A binder for this site faces a mixed chemical problem: tryptophan rings lie among acidic and basic side chains, so it must cover nonpolar surface while leaving the nearby charges with water or suitable partners. The target is the nickel-type superoxide dismutase maturation protease from Streptosporangiaceae, and the binder is a 68-residue miniprotein. All structures and outcomes here are computed predictions, not measurements, and real binding may differ.

Target sequence: MRVRVEGESMSPALRPGDWLVVRRRARVRPGDVVVARLPGDSATMIVKRAAWADGDGWWLESDNQRAPGRRDSWDFGAVSASLVVGRVLFRYWPPRRGALRRAGH

Starting binder: DEYDKEHTFKLTIIDGKTLILFDYVDGELYEKRLIESTSKSTREKAIERFAELYAGPYKNAKIEIEVQ

Predicted starting complex, target first:
């Protein structure tokens, strides 16, 4: 599955126009970037970092807390696993220095 | 700008389940958010992470944490 990043909420790790390879049903671990459906609006997909497990779901965070219009678990709480579409494996385009995964916090 | 103003960011945790986030700007409440039905593990993580998220980008931030 291929996804294009929109908005600045995952900057600088992911920037608008980045193309991602997403593995559906992949196991998620803390620090992974995931694609999920927005709680309350399943037609909208979001890209967030999985911070920690909470019940059957995940606390999802934007990397850029300054981004205009960003929404994450600090706005709507943990996101059910049923709304998690998959794990981002890597950015395949464009070429850029920088790690996708962020170890620790 | 907003990040130069004096902020107090407060996290209140009730019964280990409910999170209330407050942002006071120059002593006045600017924003309040409520998140219900979190796990115990979120309480512990939220305390550590809240300070990192809200203090880092603001020059004049104070962090308050209250557990009820």

The binder presents its first helix and neighbouring strands to the target. Each mutant is compared with the reference, the best design so far, which is initially the starting binder. Mutations always refer to binder residues.

## Mutant 1: R49->K

R49, in the binder's first helix, lies against target W52, E61 and W74 and forms a salt bridge with E61. With lysine here, the modelled interface deteriorates. K49 touches only W52, and binder T42 stops packing against that ring. Positive charge alone is apparently insufficient: arginine's longer reach and flat guanidinium group probably let it engage the carboxylate and the rings together.

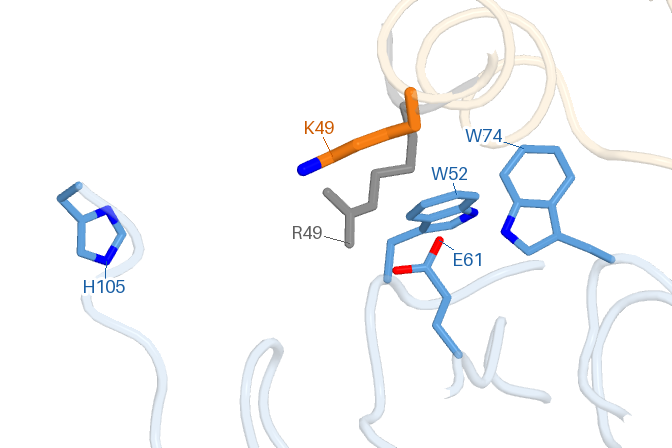
R49->K near target W52, E61 and W74, with the old side chain in gray, the new one in orange and target residues in blue. These views use one predicted model apiece and draw its polar contacts as dashes; only those that persist from model to model count as bonds in the text.

## Mutant 2: E36->K

E36 sits in a binder loop without lasting contact with the target. Reversing its charge leaves the modelled interface essentially unchanged. K36 finds no partner either, which may explain the indifference, although binder S39, T42 and F50 each lose a contact. The mutation is not kept.

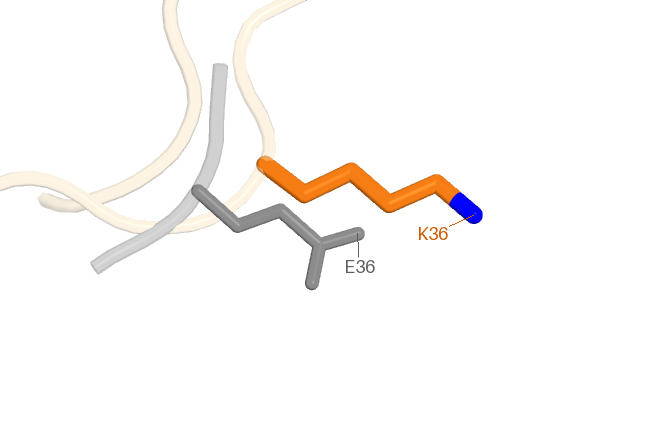
E36->K, with no target residue near enough to be drawn.

## Mutant 3: I35->R

I35, on the binder's third strand, rests against target W59, W74 and G77. Arginine is predicted to destabilize the complex severely. The binder can no longer be placed with confidence, so new contacts cannot be assigned. A long, charged side chain is probably hard to accommodate in this largely nonpolar space.

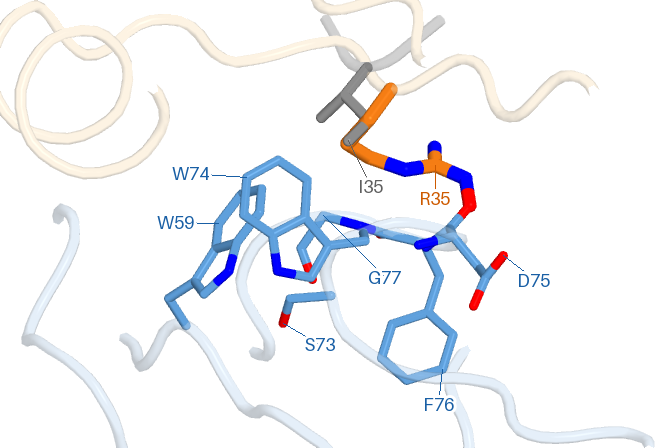
I35->R among target W59, W74 and G77.

## Mutant 4: T42->I

T42, in the first helix, hydrogen-bonds to target W52 and D54 and packs against W52 and W59. The modelled interface deteriorates on this substitution. I42 still touches both rings but has no hydroxyl for the hydrogen bonds. Binder S39 also loses a hydrogen bond to D54, while S37 gains one. Extra hydrocarbon seems a poor exchange for threonine's polar interactions.

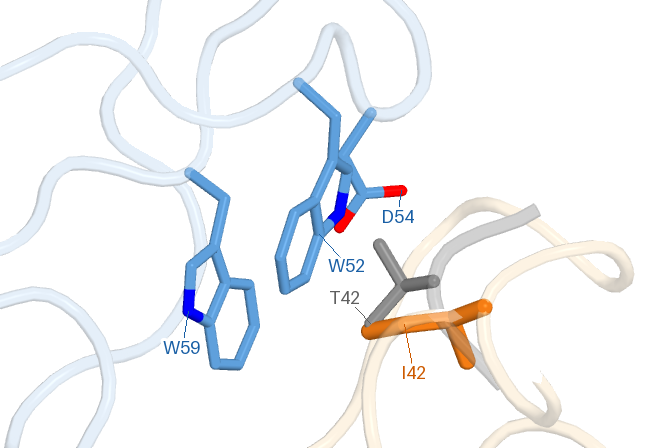
T42->I beside target W52, D54 and W59.

## Mutant 5: E52->S

Binder E52 belongs to the first helix and has no persistent target partner. Serine makes no appreciable difference to predicted stability. S52 is likewise unengaged, and the only contact lost is the backbone hydrogen bond from binder S39 to target D54. The position appears peripheral, and the reference keeps glutamate.

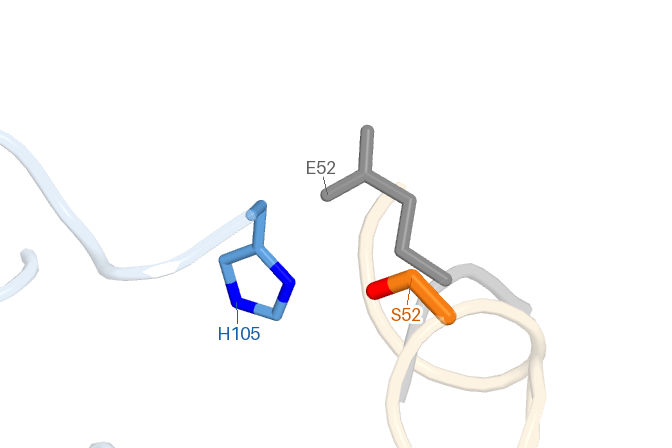
E52->S, with target H105 nearby.

## Mutant 6: R49->H

Histidine now replaces the arginine that pairs with target E61 and touches W52 and W74. This is predicted to destabilize the complex, and the mutant's placement is too uncertain to read contacts from. Histidine is shorter and mostly uncharged at neutral pH. Taken with lysine, it suggests that this position needs both reach and charge.

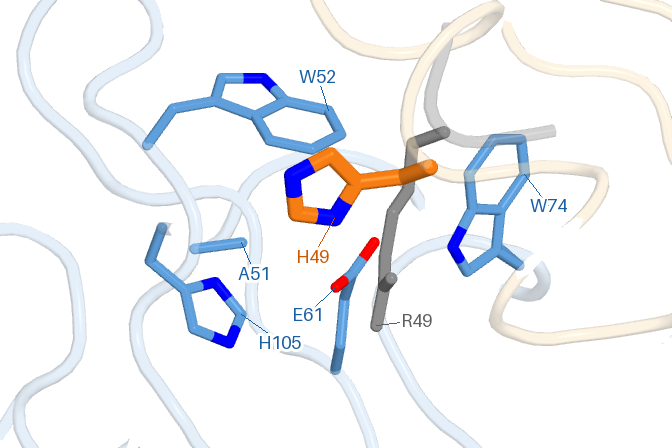
R49->H near target W52, E61 and W74.

## Mutant 7: Y54->F

Y54, in the first helix, only grazes target W74. When its hydroxyl is removed, the modelled interface improves, and this mutant becomes the reference. F54 packs against target Q65 and W74, perhaps because a ring without a polar tip settles there more easily.

The surroundings shift too. Binder E31 gains a salt bridge with target R70, though it also approaches the like-charged D75, and binder R33 hydrogen-bonds to Q65. Binder L21, S39 and T42 each give up a contact.

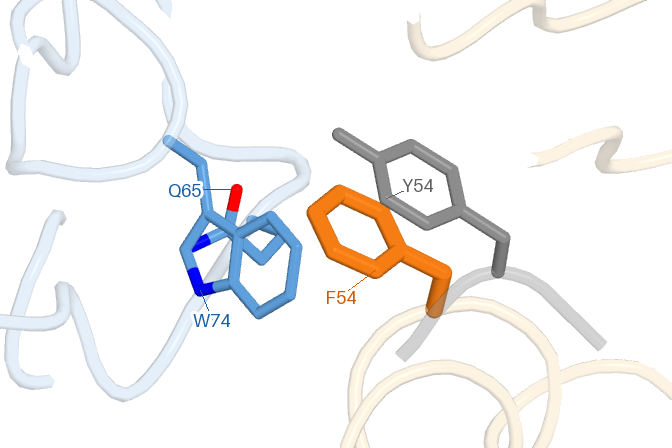
Y54->F beside target Q65 and W74.

## Mutant 8: E31->R

E31, on the third strand, now pairs with target R70 while lying near D75. Charge reversal is predicted to destabilize the complex. R31 sits close to R70, so attraction gives way to likely repulsion. Binder R33 also loses its hydrogen bond to Q65, its salt bridge with D72 and its packing on W74. Relieving the proximity of two acids apparently does not compensate.

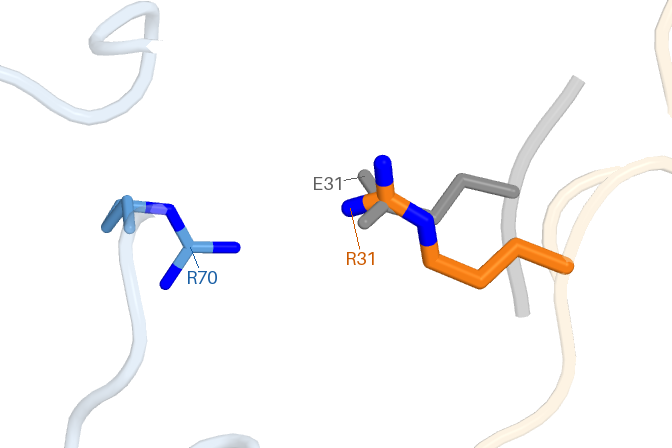
E31->R near target R70.

## Mutant 9: K45->R

K45 lies along target W52 from the first helix. With arginine in its place, the modelled interface deteriorates. R45 touches the same ring, so the local contacts do not explain the result. Further away, binder L21 and T42 regain packing, but R33 loses its interactions with target D72 and W74, which may contribute.

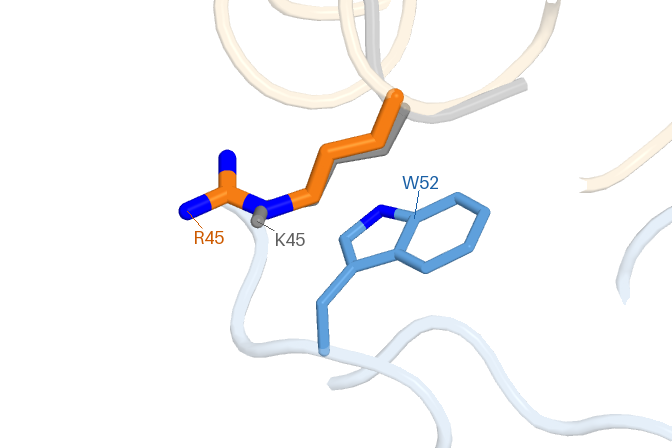
K45->R beside target W52.

## Mutant 10: L34->F

L34, on the third strand, just brushes target D75. Predicted stability stays about level with phenylalanine. F34 makes equally little contact, although binder T42 recovers its packing on W52. Added hydrophobic bulk probably achieves little when it covers no more of the target, and leucine stays.

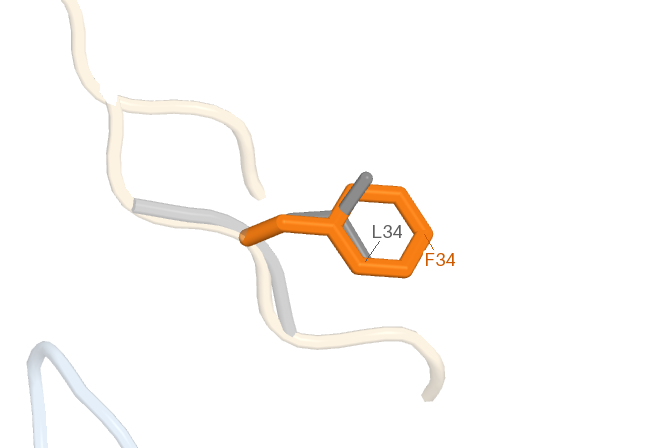
L34->F, with no target residue within drawing range.

## Mutant 11: I35->V

This mutation removes one carbon from the side chain that meets target W59, W74 and G77. It is predicted to stabilize the complex, giving a new reference that carries both Y54->F and I35->V.

V35 retains W74 and G77 but lets go of W59, which binder T38 now touches. Binder T42 packs on W52 again, while R49 leaves W74. A plausible reading is that space is tight, and a smaller branched residue lets the neighbouring surfaces fit better.

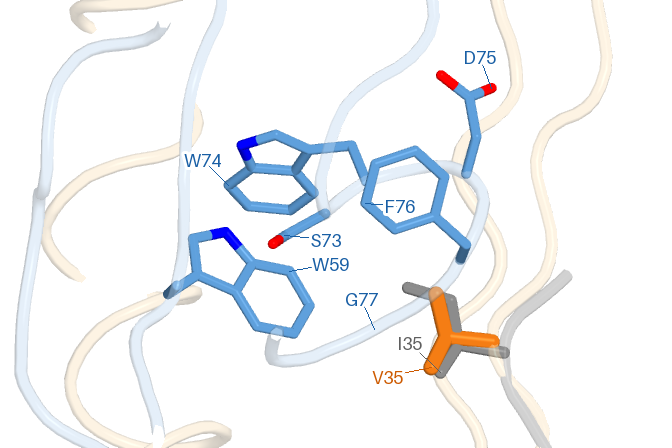
I35->V among target W59, W74 and G77.

## Mutant 12: R33->F

In the reference, R33 on the third strand forms salt bridges with target D72 and D75, hydrogen-bonds to Q65 and packs on W74 and D75, despite the nearby positive R70. Phenylalanine makes the modelled interface deteriorate sharply, and no reliable binding arrangement emerges. A ring might cover tryptophan, but it cannot replace the charge pairing or the hydrogen bond, the likely cause of the loss.

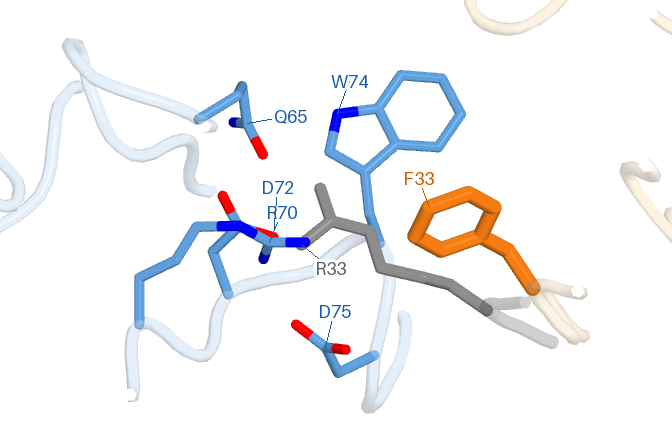
R33->F near target Q65, R70, D72, W74 and D75.

## Mutant 13: T42->I

Isoleucine is now tested at position 42 in the reference containing F54 and V35. Here too, threonine hydrogen-bonds to target W52 and D54 and touches W52 and W59. The mutation is predicted to destabilize the complex strongly, more so than before. I42 keeps the ring contacts and loses the hydrogen bonds, while binder V35 parts from G77 and T38 from W59. The hydroxyl seems important in both backgrounds, and the bulkier residue may also disturb its neighbours.

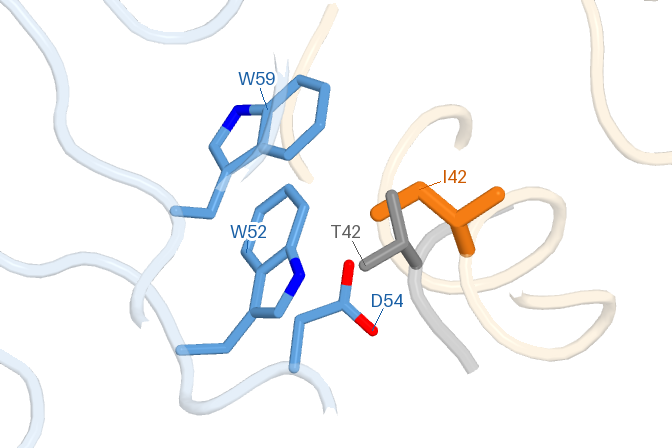
T42->I next to target W52, D54 and W59.

## Mutant 14: R33->Y

Tyrosine takes the place of the arginine linking target Q65, D72, W74 and D75. The modelled interface deteriorates greatly, again without a trustworthy placement of the binder. Tyrosine can donate a hydrogen bond, but like phenylalanine it is rigid and neutral. Both results point to a need for a flexible, positive side chain between the two aspartates.

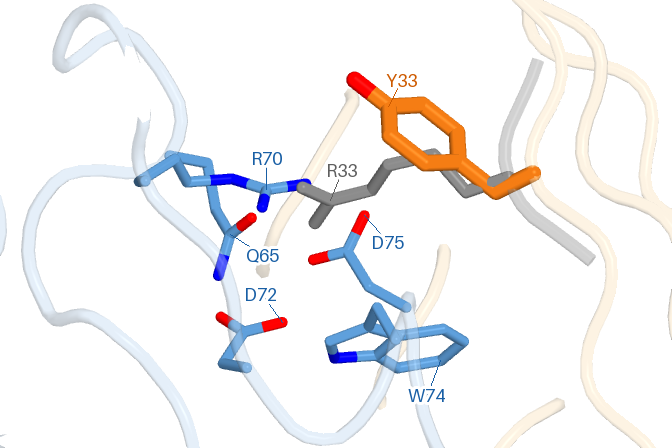
R33->Y near target Q65, R70, D72, W74 and D75.

## Mutant 15: F50->Y

F50, in the first helix, has only marginal contact with target W74 in the current reference. Adding a hydroxyl is predicted to stabilize the complex, and Y50 joins F54 and V35 in the reference.

Y50 packs against W74, as binder L19 now does, while binder T38 leaves W59. No hydrogen bond to the target appears for the hydroxyl, so the benefit may come from better positioning around the tryptophan.

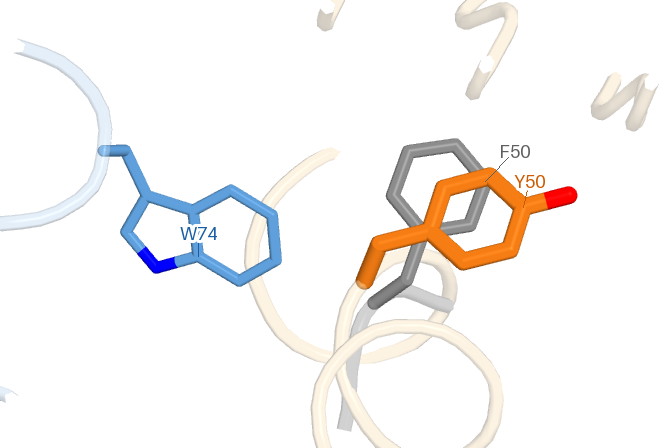
F50->Y beside target W74.

## Mutant 16: V35->Y

V35 now rests only against target G77. With tyrosine, the modelled interface deteriorates drastically, and the binder's position becomes uncertain. Glycine has no side chain, so the binder approaches the target backbone closely here. Crowding would account for the whole series, in which valine is preferred to isoleucine and the much larger arginine and tyrosine fare badly.

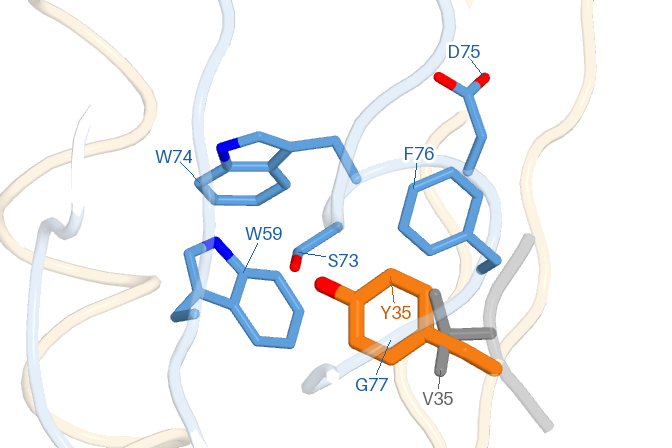
V35->Y among target W59, W74 and G77.

## Mutant 17: F54->Y

F54 packs against target Q65 and W74, and this mutation restores the starting tyrosine. The result is a large predicted destabilization, so phenylalanine stays. Y54 keeps Q65 but loses W74. Binder V35 moves from G77 to D75 and L53 leaves E61, while L21 and T38 regain contacts. As in the earlier comparison, the hydroxyl appears to hinder the ring from settling against W74.

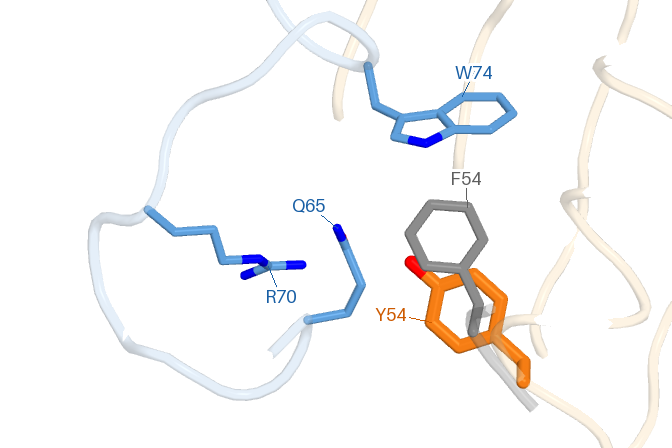
F54->Y near target Q65, R70 and W74.

## The resulting design

The best design overall is mutant 15, which carries I35->V + F50->Y + Y54->F. Its modelled interface is greatly improved over the start and is predicted with confidence.

Final binder: DEYDKEHTFKLTIIDGKTLILFDYVDGELYEKRLVESTSKSTREKAIERYAELFAGPYKNAKIEIEVQ

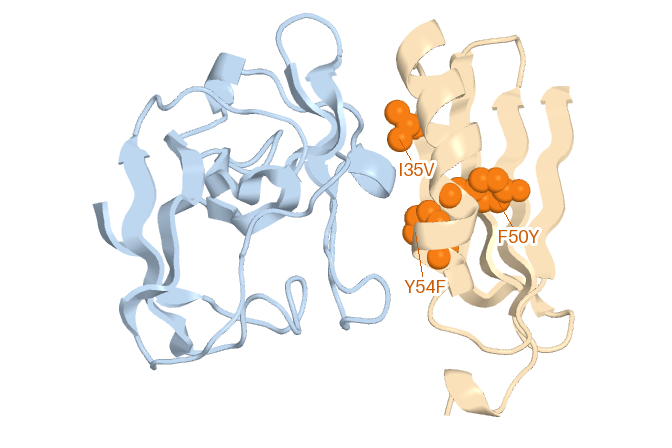
The whole final complex, with the target in pale blue, the binder in pale orange and side chains that differ from the start as orange spheres.

## What the target asks of a binder

The predictions favor close packing around target W74, supplied by binder L19, R33, A46, Y50, L53 and F54. The preferred ring depends on position: tyrosine at 50, but phenylalanine at 54. Beside target G77, position 35 is best served by a small nonpolar residue such as valine.

Around this core, they favor specific polar partners. Binder R33 pairs with target D72 and D75 and hydrogen-bonds to Q65, binder R49 reaches E61, and binder E31 balances R70. Binder T42 offers a hydroxyl to target W52 and D54, and lysine is preferred to arginine at 45, alongside W52. Binder S39 on D54, and Y3 and Y58 on R66, complete the rim, though their importance is untested.

The changes the predictions disfavor are bulk at 35, aromatic rings at 33, lysine or histidine at 49, positive charge at 31, isoleucine at 42 and a hydroxyl at 54. Positions 34, 36 and 52 have little contact with the target and tolerate the substitutions tried, without predicted gain.